Fitting a nanobody to shikimate dehydrogenase

A glutamate stood out at this site on Edwardsiella ictaluri shikimate dehydrogenase: a negative charge on a helix, close to a patch of valines and leucines. The binder was a nanobody, mutated step by step, with each variant compared against the best design so far, the incumbent. Every structure and every change in binding was computed, and none was checked by measurement.

Target sequence: MQQFAVFGHPIKHSQSPRIHRLFAQQTGIALSYEAMLAPLDDFPAFAMAFFQQGGRGANVTTPFKEQAWQMADVLTPRARLAGAVNTLHWQNARLLGDNTDGVGLVSDLHRLAMIGDASRVLLLGAGGAARGVILPLLEQGCRIALANRTHARAQALAAAFQAQGAIEALPYDALGTHTFDLIINATASGLQGELPPLPRSIIRPDCACYDMFYRAGATPFLAWVQQQGAVRLADGFGMLVAQAAHAFSLWHGIMPQIAPVLIQLRQEPVG

Starting nanobody: QVQLVESGGGLVQPGRSLRLSCAASGYLLSLFSVAWYRQAPGKQRELVASIFVFGRTKYADSVKGRFTISRDNGKNTVYLQMNSLKPEDTAVYYCNVGKGAYWGQGTQVTVSS

Numbering runs sequentially along each chain and follows no antibody scheme. In the starting model, that glutamate, the target's E139, met the nanobody's S33, F52 and R56. The nanobody's CDR1 loop also reached the target's R78, H89 and L250, while CDR2 lay against the helix bearing V103 and H110.

1. The first mutation was R56->W in CDR2. The arginine had hydrogen-bonded to the backbone of the target's E139 and rested against Q140 and G141. The change was predicted to make the nanobody bind far worse. No reliable bound arrangement emerged, so there were no new contacts to read. A broad, rigid indole may have been a poor substitute for a flexible polar chain reaching toward backbone.

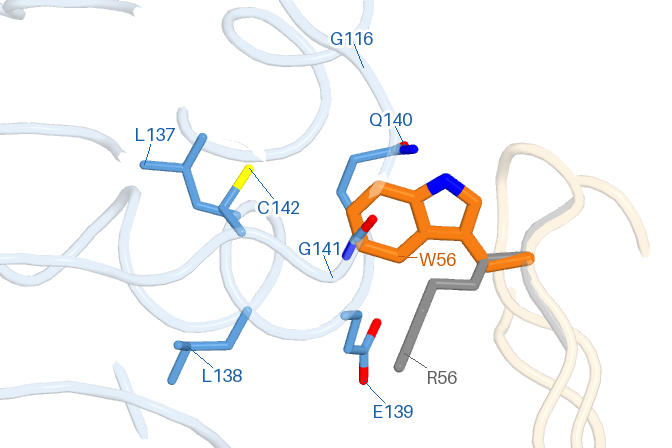
R56->W laid onto the earlier design's pose near target residues E139, Q140 and G141, with the old side chain gray, the new one orange and the target's residues blue. Only one of the repeated predictions is pictured each time, with dashes for its possible hydrogen bonds; some don't hold up in repeat predictions, and the text doesn't count them.

2. F52->M replaced a CDR2 ring that had leaned on the target's E139. Incorporating it reduced predicted affinity sharply, and the nanobody could not be placed with confidence. Methionine is also hydrophobic, so the flat, rigid shape of phenylalanine probably mattered, either against the glutamate or in supporting its own loop.

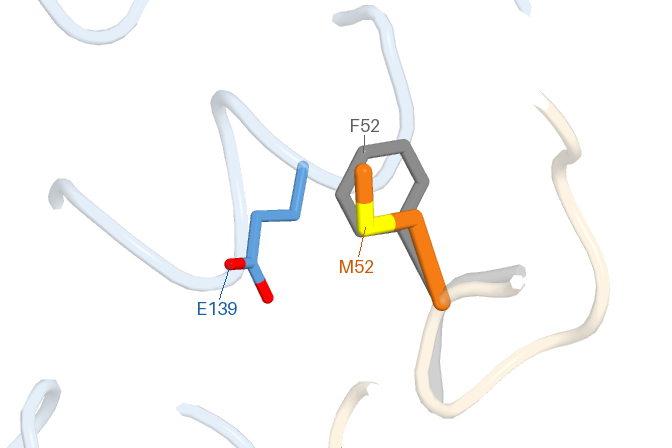
F52->M beside the target's E139.

3. Next came R56->G, which removed the side chain that had reached the target's E139 backbone, Q140 and G141. It hurt modelled binding badly, leaving no trustworthy pose. With both tryptophan and glycine faring poorly, bulk alone was an unlikely explanation. The position seemed to need a suitably placed hydrogen-bond donor, and glycine may also have loosened the loop.

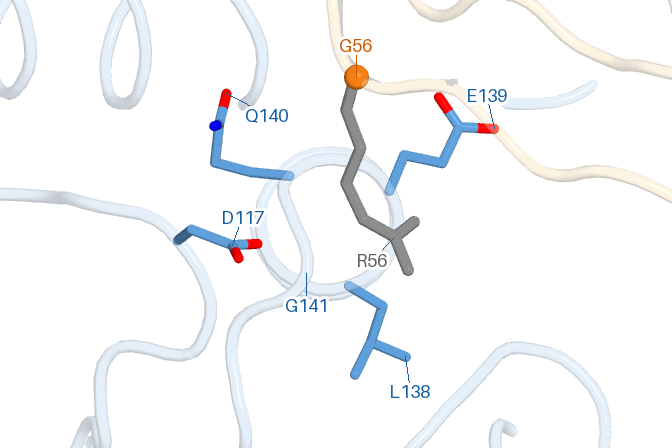
R56->G laid onto the earlier design's pose, with target residues D117 and L138 through G141.

4. This variant combined L28->Y in CDR1 with K99->W in CDR3. The leucine had sat against the target's G253, and the lysine had only grazed P77. Predicted affinity was higher, and the double mutant became the incumbent. Y28 kept the contact with G253, while W99 lay against the target's L135 and Q164 and hydrogen-bonded to E139. The nanobody's F54 gained the target's H246, but its Y27 lost hydrogen bonds to H89 and Q91 and its contact with L250. The surface buried by tryptophan could have helped, though neither mutation could be credited alone.

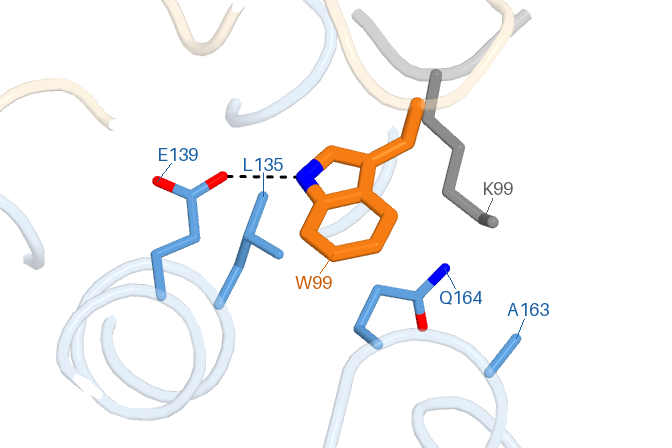
K99->W, with the old binder laid onto the new pose, near target residues L135, E139 and Q164.

5. V53->N altered a CDR2 residue that had only brushed the target's R78 and E139. With it, the modelled complex seemed more loosely bound. Asparagine stayed in faint contact with both and with the target's V103, forming no hydrogen bond to them. The contacts explained little, but sheltering an amide from water without giving it a partner may have carried a cost.

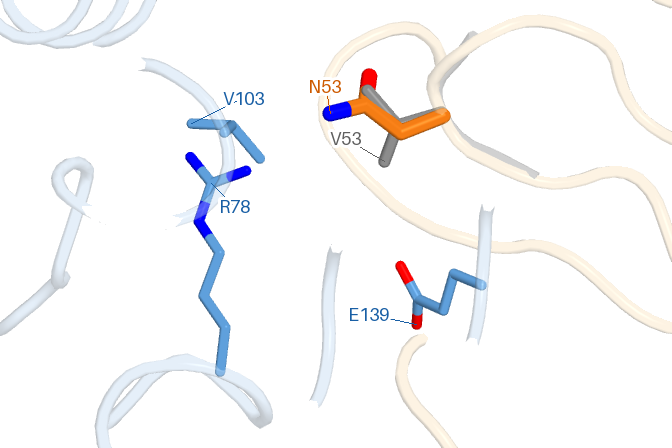
V53->N among the target's R78, V103 and E139.

6. Y27->K exchanged a CDR1 tyrosine that, in the incumbent, rested on the target's L96. The mutation made the nanobody a worse binder in the prediction. Lysine found no lasting contact, and the neighboring Y28 came away from the target's G253. A ring probably covered the leucine better than a mobile charged chain could, and may have steadied this part of the loop.

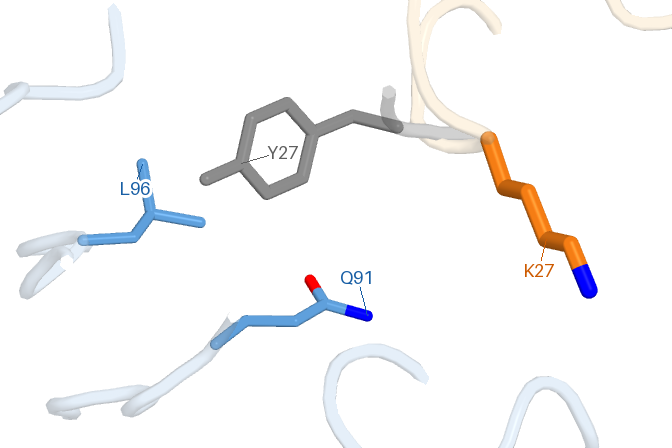
Y27->K near the target's Q91 and L96.

7. F54->R changed the CDR2 residue nestled among the target's V103, V106, S107, H110, Q140 and H246. Introducing arginine cut computed affinity steeply, and no dependable complex was obtained. With valines lining this pocket and no acidic residue among those neighbors, a positive charge was probably costly to bury.

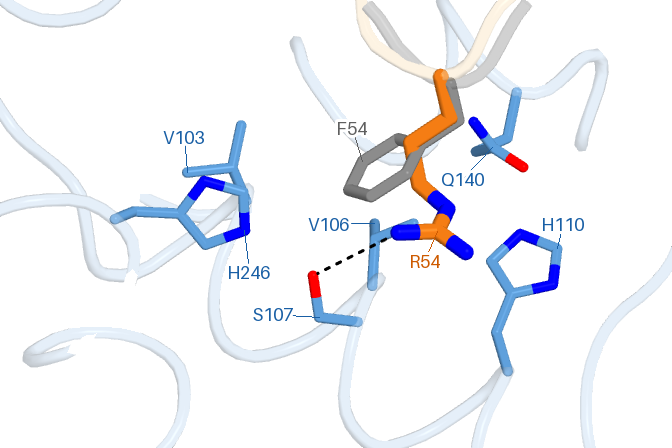
F54->R with target residues V103, V106, S107, H110, Q140 and H246.

8. Then came F54->I, replacing the same ring between the target's valines and histidines with a branched hydrocarbon. It greatly weakened predicted binding, again without a credible pose. Hydrophobicity alone was evidently insufficient. Taken with the arginine result, this suggested that the pocket favored the reach and flat face of an aromatic ring.

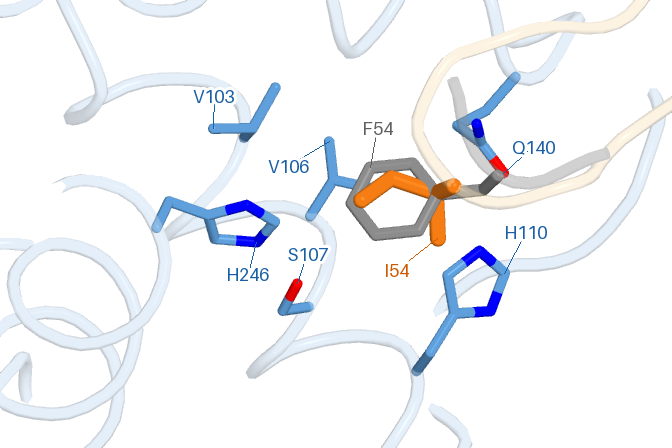
F54->I with target residues V103, V106, S107, H110, Q140 and H246.

9. W99->I replaced the CDR3 tryptophan that had touched the target's L135 and Q164 and hydrogen-bonded to E139. This variant's computed affinity was higher than the incumbent's, so it took over, carrying Y28 along. Isoleucine settled against the target's T76, and the nanobody's F32 regained contact with L250. Tryptophan's hydrogen bond was therefore dispensable. A compact, uncharged side chain may have suited this spot better than lysine or tryptophan by letting CDR1 seat more comfortably.

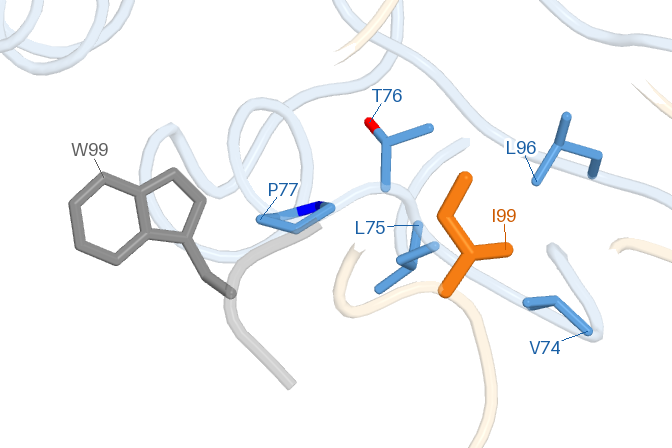
W99->I, with the old binder laid onto the new pose, near target residues V74 through P77 and L96.

10. Y28->L restored the original CDR1 residue, replacing a tyrosine that by now had no consistent contact with the target. With leucine back, the complex seemed more tightly bound in the model, and this became the incumbent. L28 lay against the target's G253. Glycine leaves the backbone exposed, and the smaller leucine may have fitted there more readily. At least alongside I99, the earlier tyrosine had been a liability.

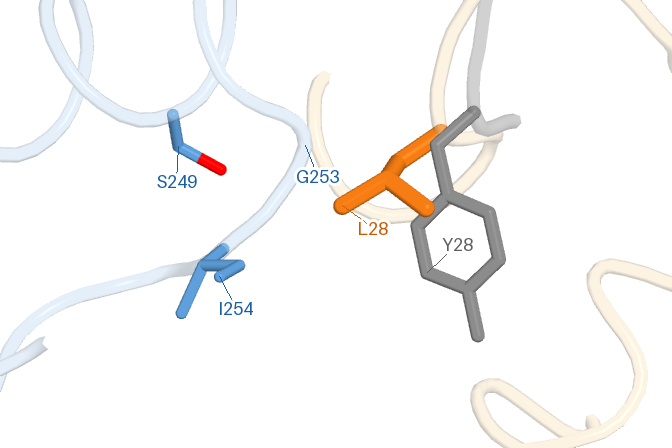
Y28->L near the target's S249, G253 and I254.

11. F52->N put a small amide in place of the CDR2 ring lying on the target's E139. It made the nanobody bind far worse by prediction, with no convincing docked structure. Asparagine could in principle have hydrogen-bonded to the glutamate, but like methionine it lacked the ring, which strengthened the inference that shape mattered here.

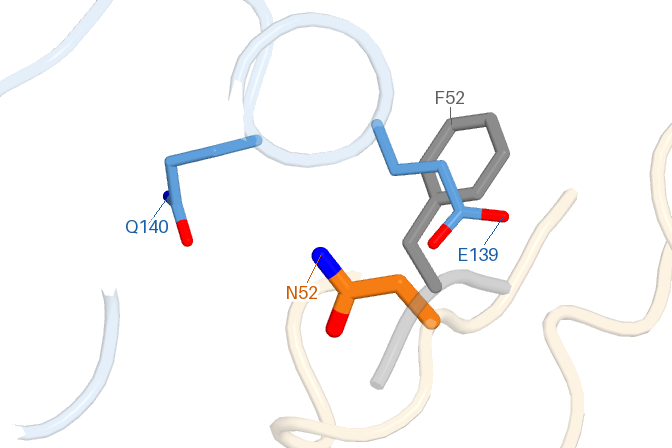
F52->N beside the target's E139 and Q140.

12. S33->E changed the CDR1 serine that had hydrogen-bonded to the target's E139. Incorporating it lowered expected affinity. The new carboxylate sat close to that of E139, and CDR2 suffered too: V53 lost its contact with the target's V103, and R56 lost its hydrogen bond to the E139 backbone. Repulsion between like charges was the likely cause.

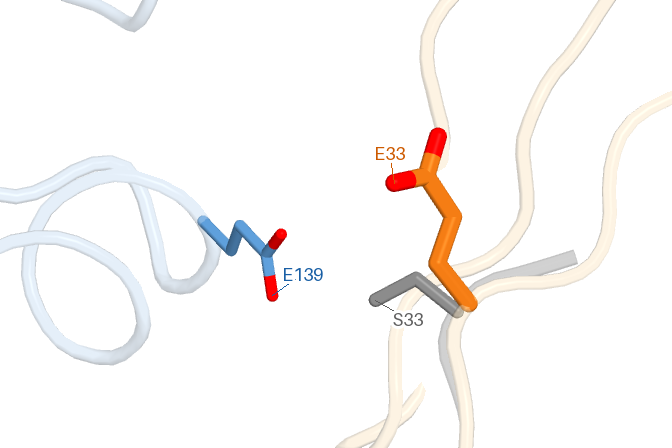
S33->E beside the target's E139.

13. Next was R56->N. In the incumbent, the arginine formed a salt bridge with the target's D117, besides its hydrogen bond to the E139 backbone and its contacts with Q140 and G141. The mutation hurt predicted binding. Asparagine hydrogen-bonded to the backbone of E139 and Q140 and still touched Q140, but lost D117 and G141. Keeping backbone bonds may explain why this setback was milder than those with tryptophan or glycine on the starting design, while arginine offered extra reach and charge.

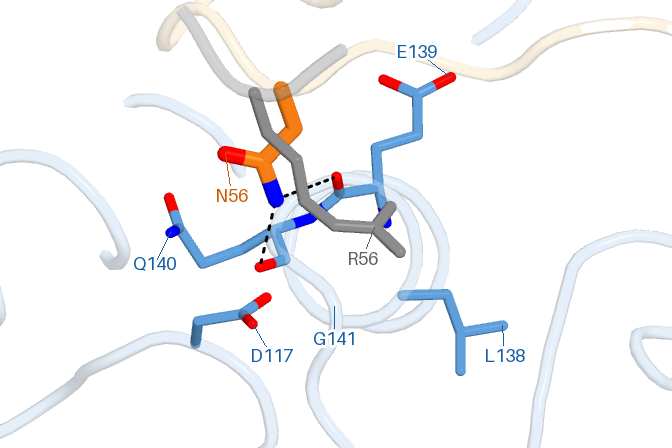
R56->N with target residues D117 and L138 through G141.

14. L31->Y and S33->Y went into CDR1 together. The leucine had lain against the target's S249 and L250, with its backbone hydrogen-bonded to R78, and the serine had bonded to E139. Modelled affinity was far lower, and the variant had no well-defined placement. The larger rings may have crowded the interface, but the blame could not be divided between them.

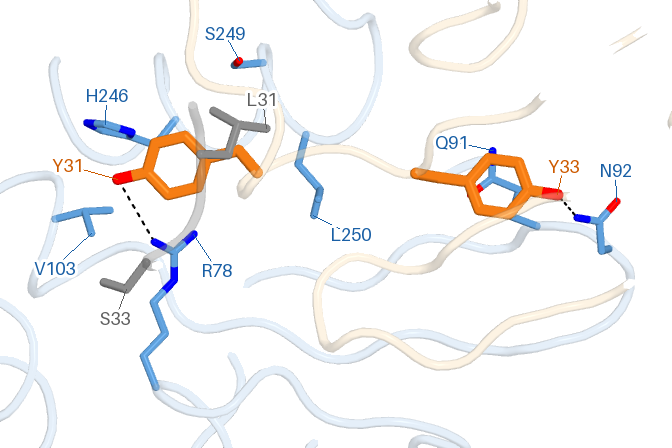
L31->Y and S33->Y, with target residues including R78, H246, S249 and L250.

15. L31->F changed only the leucine, which had met the target's S249 and L250 and bonded through its backbone to R78. With phenylalanine, the predicted complex seemed much more loosely bound. The backbone bond and the S249 contact survived, but the side chain traded L250 for G253, and the nanobody's V53 lost the target's V103. These modest shifts did not fully explain so large a drop. A poor fit for aromatic rings here would be consistent with both this variant and the double tyrosine.

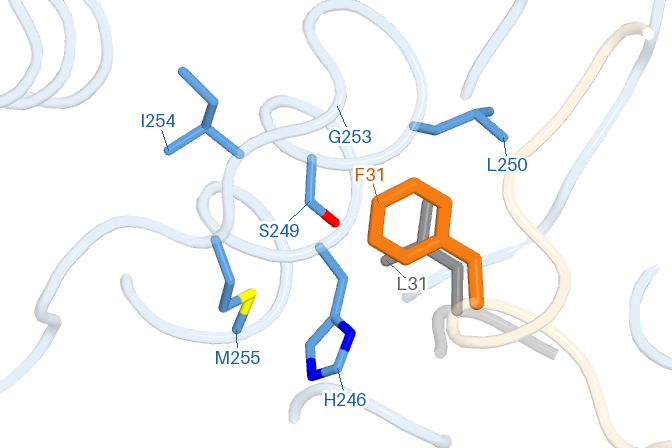
L31->F near the target's H246, S249, L250 and G253.

The best design overall was variant 10, which differed from the start only by K99->I. It was predicted to bind far better than the starting nanobody, with a confidently modelled interface in which Y27 again hydrogen-bonded to the target's H89 and Q91.

Final nanobody: QVQLVESGGGLVQPGRSLRLSCAASGYLLSLFSVAWYRQAPGKQRELVASIFVFGRTKYADSVKGRFTISRDNGKNTVYLQMNSLKPEDTAVYYCNVGIGAYWGQGTQVTVSS

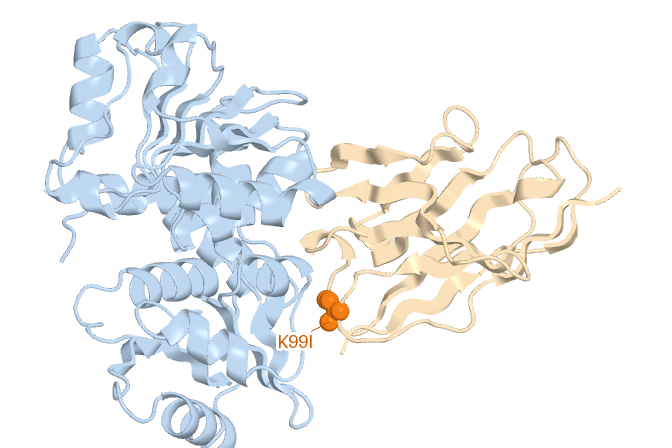
The whole final complex, with the target pale blue, the binder pale orange and the side chain that differs from the start as orange spheres.

The predictions favored a binder anchored through CDR2: phenylalanine at 54 in the pocket formed by the target's V103, V106, S107 and H110, phenylalanine at 52 against E139, and arginine at 56 reaching D117 and the E139 backbone. Valine was preferred to asparagine at binder position 53. In CDR1, they favored tyrosine at 27 over the target's L96, leucines at 28 and 31 against G253 and L250 respectively, and a small hydrogen-bond donor at 33 facing E139. In CDR3, they favored a compact hydrophobic residue at 99, beside the target's T76. They argued against giving up the rings at binder positions 27, 52 or 54, removing the polar reach of 56, placing a negative charge next to the target's E139, or substituting aromatics for the CDR1 leucines.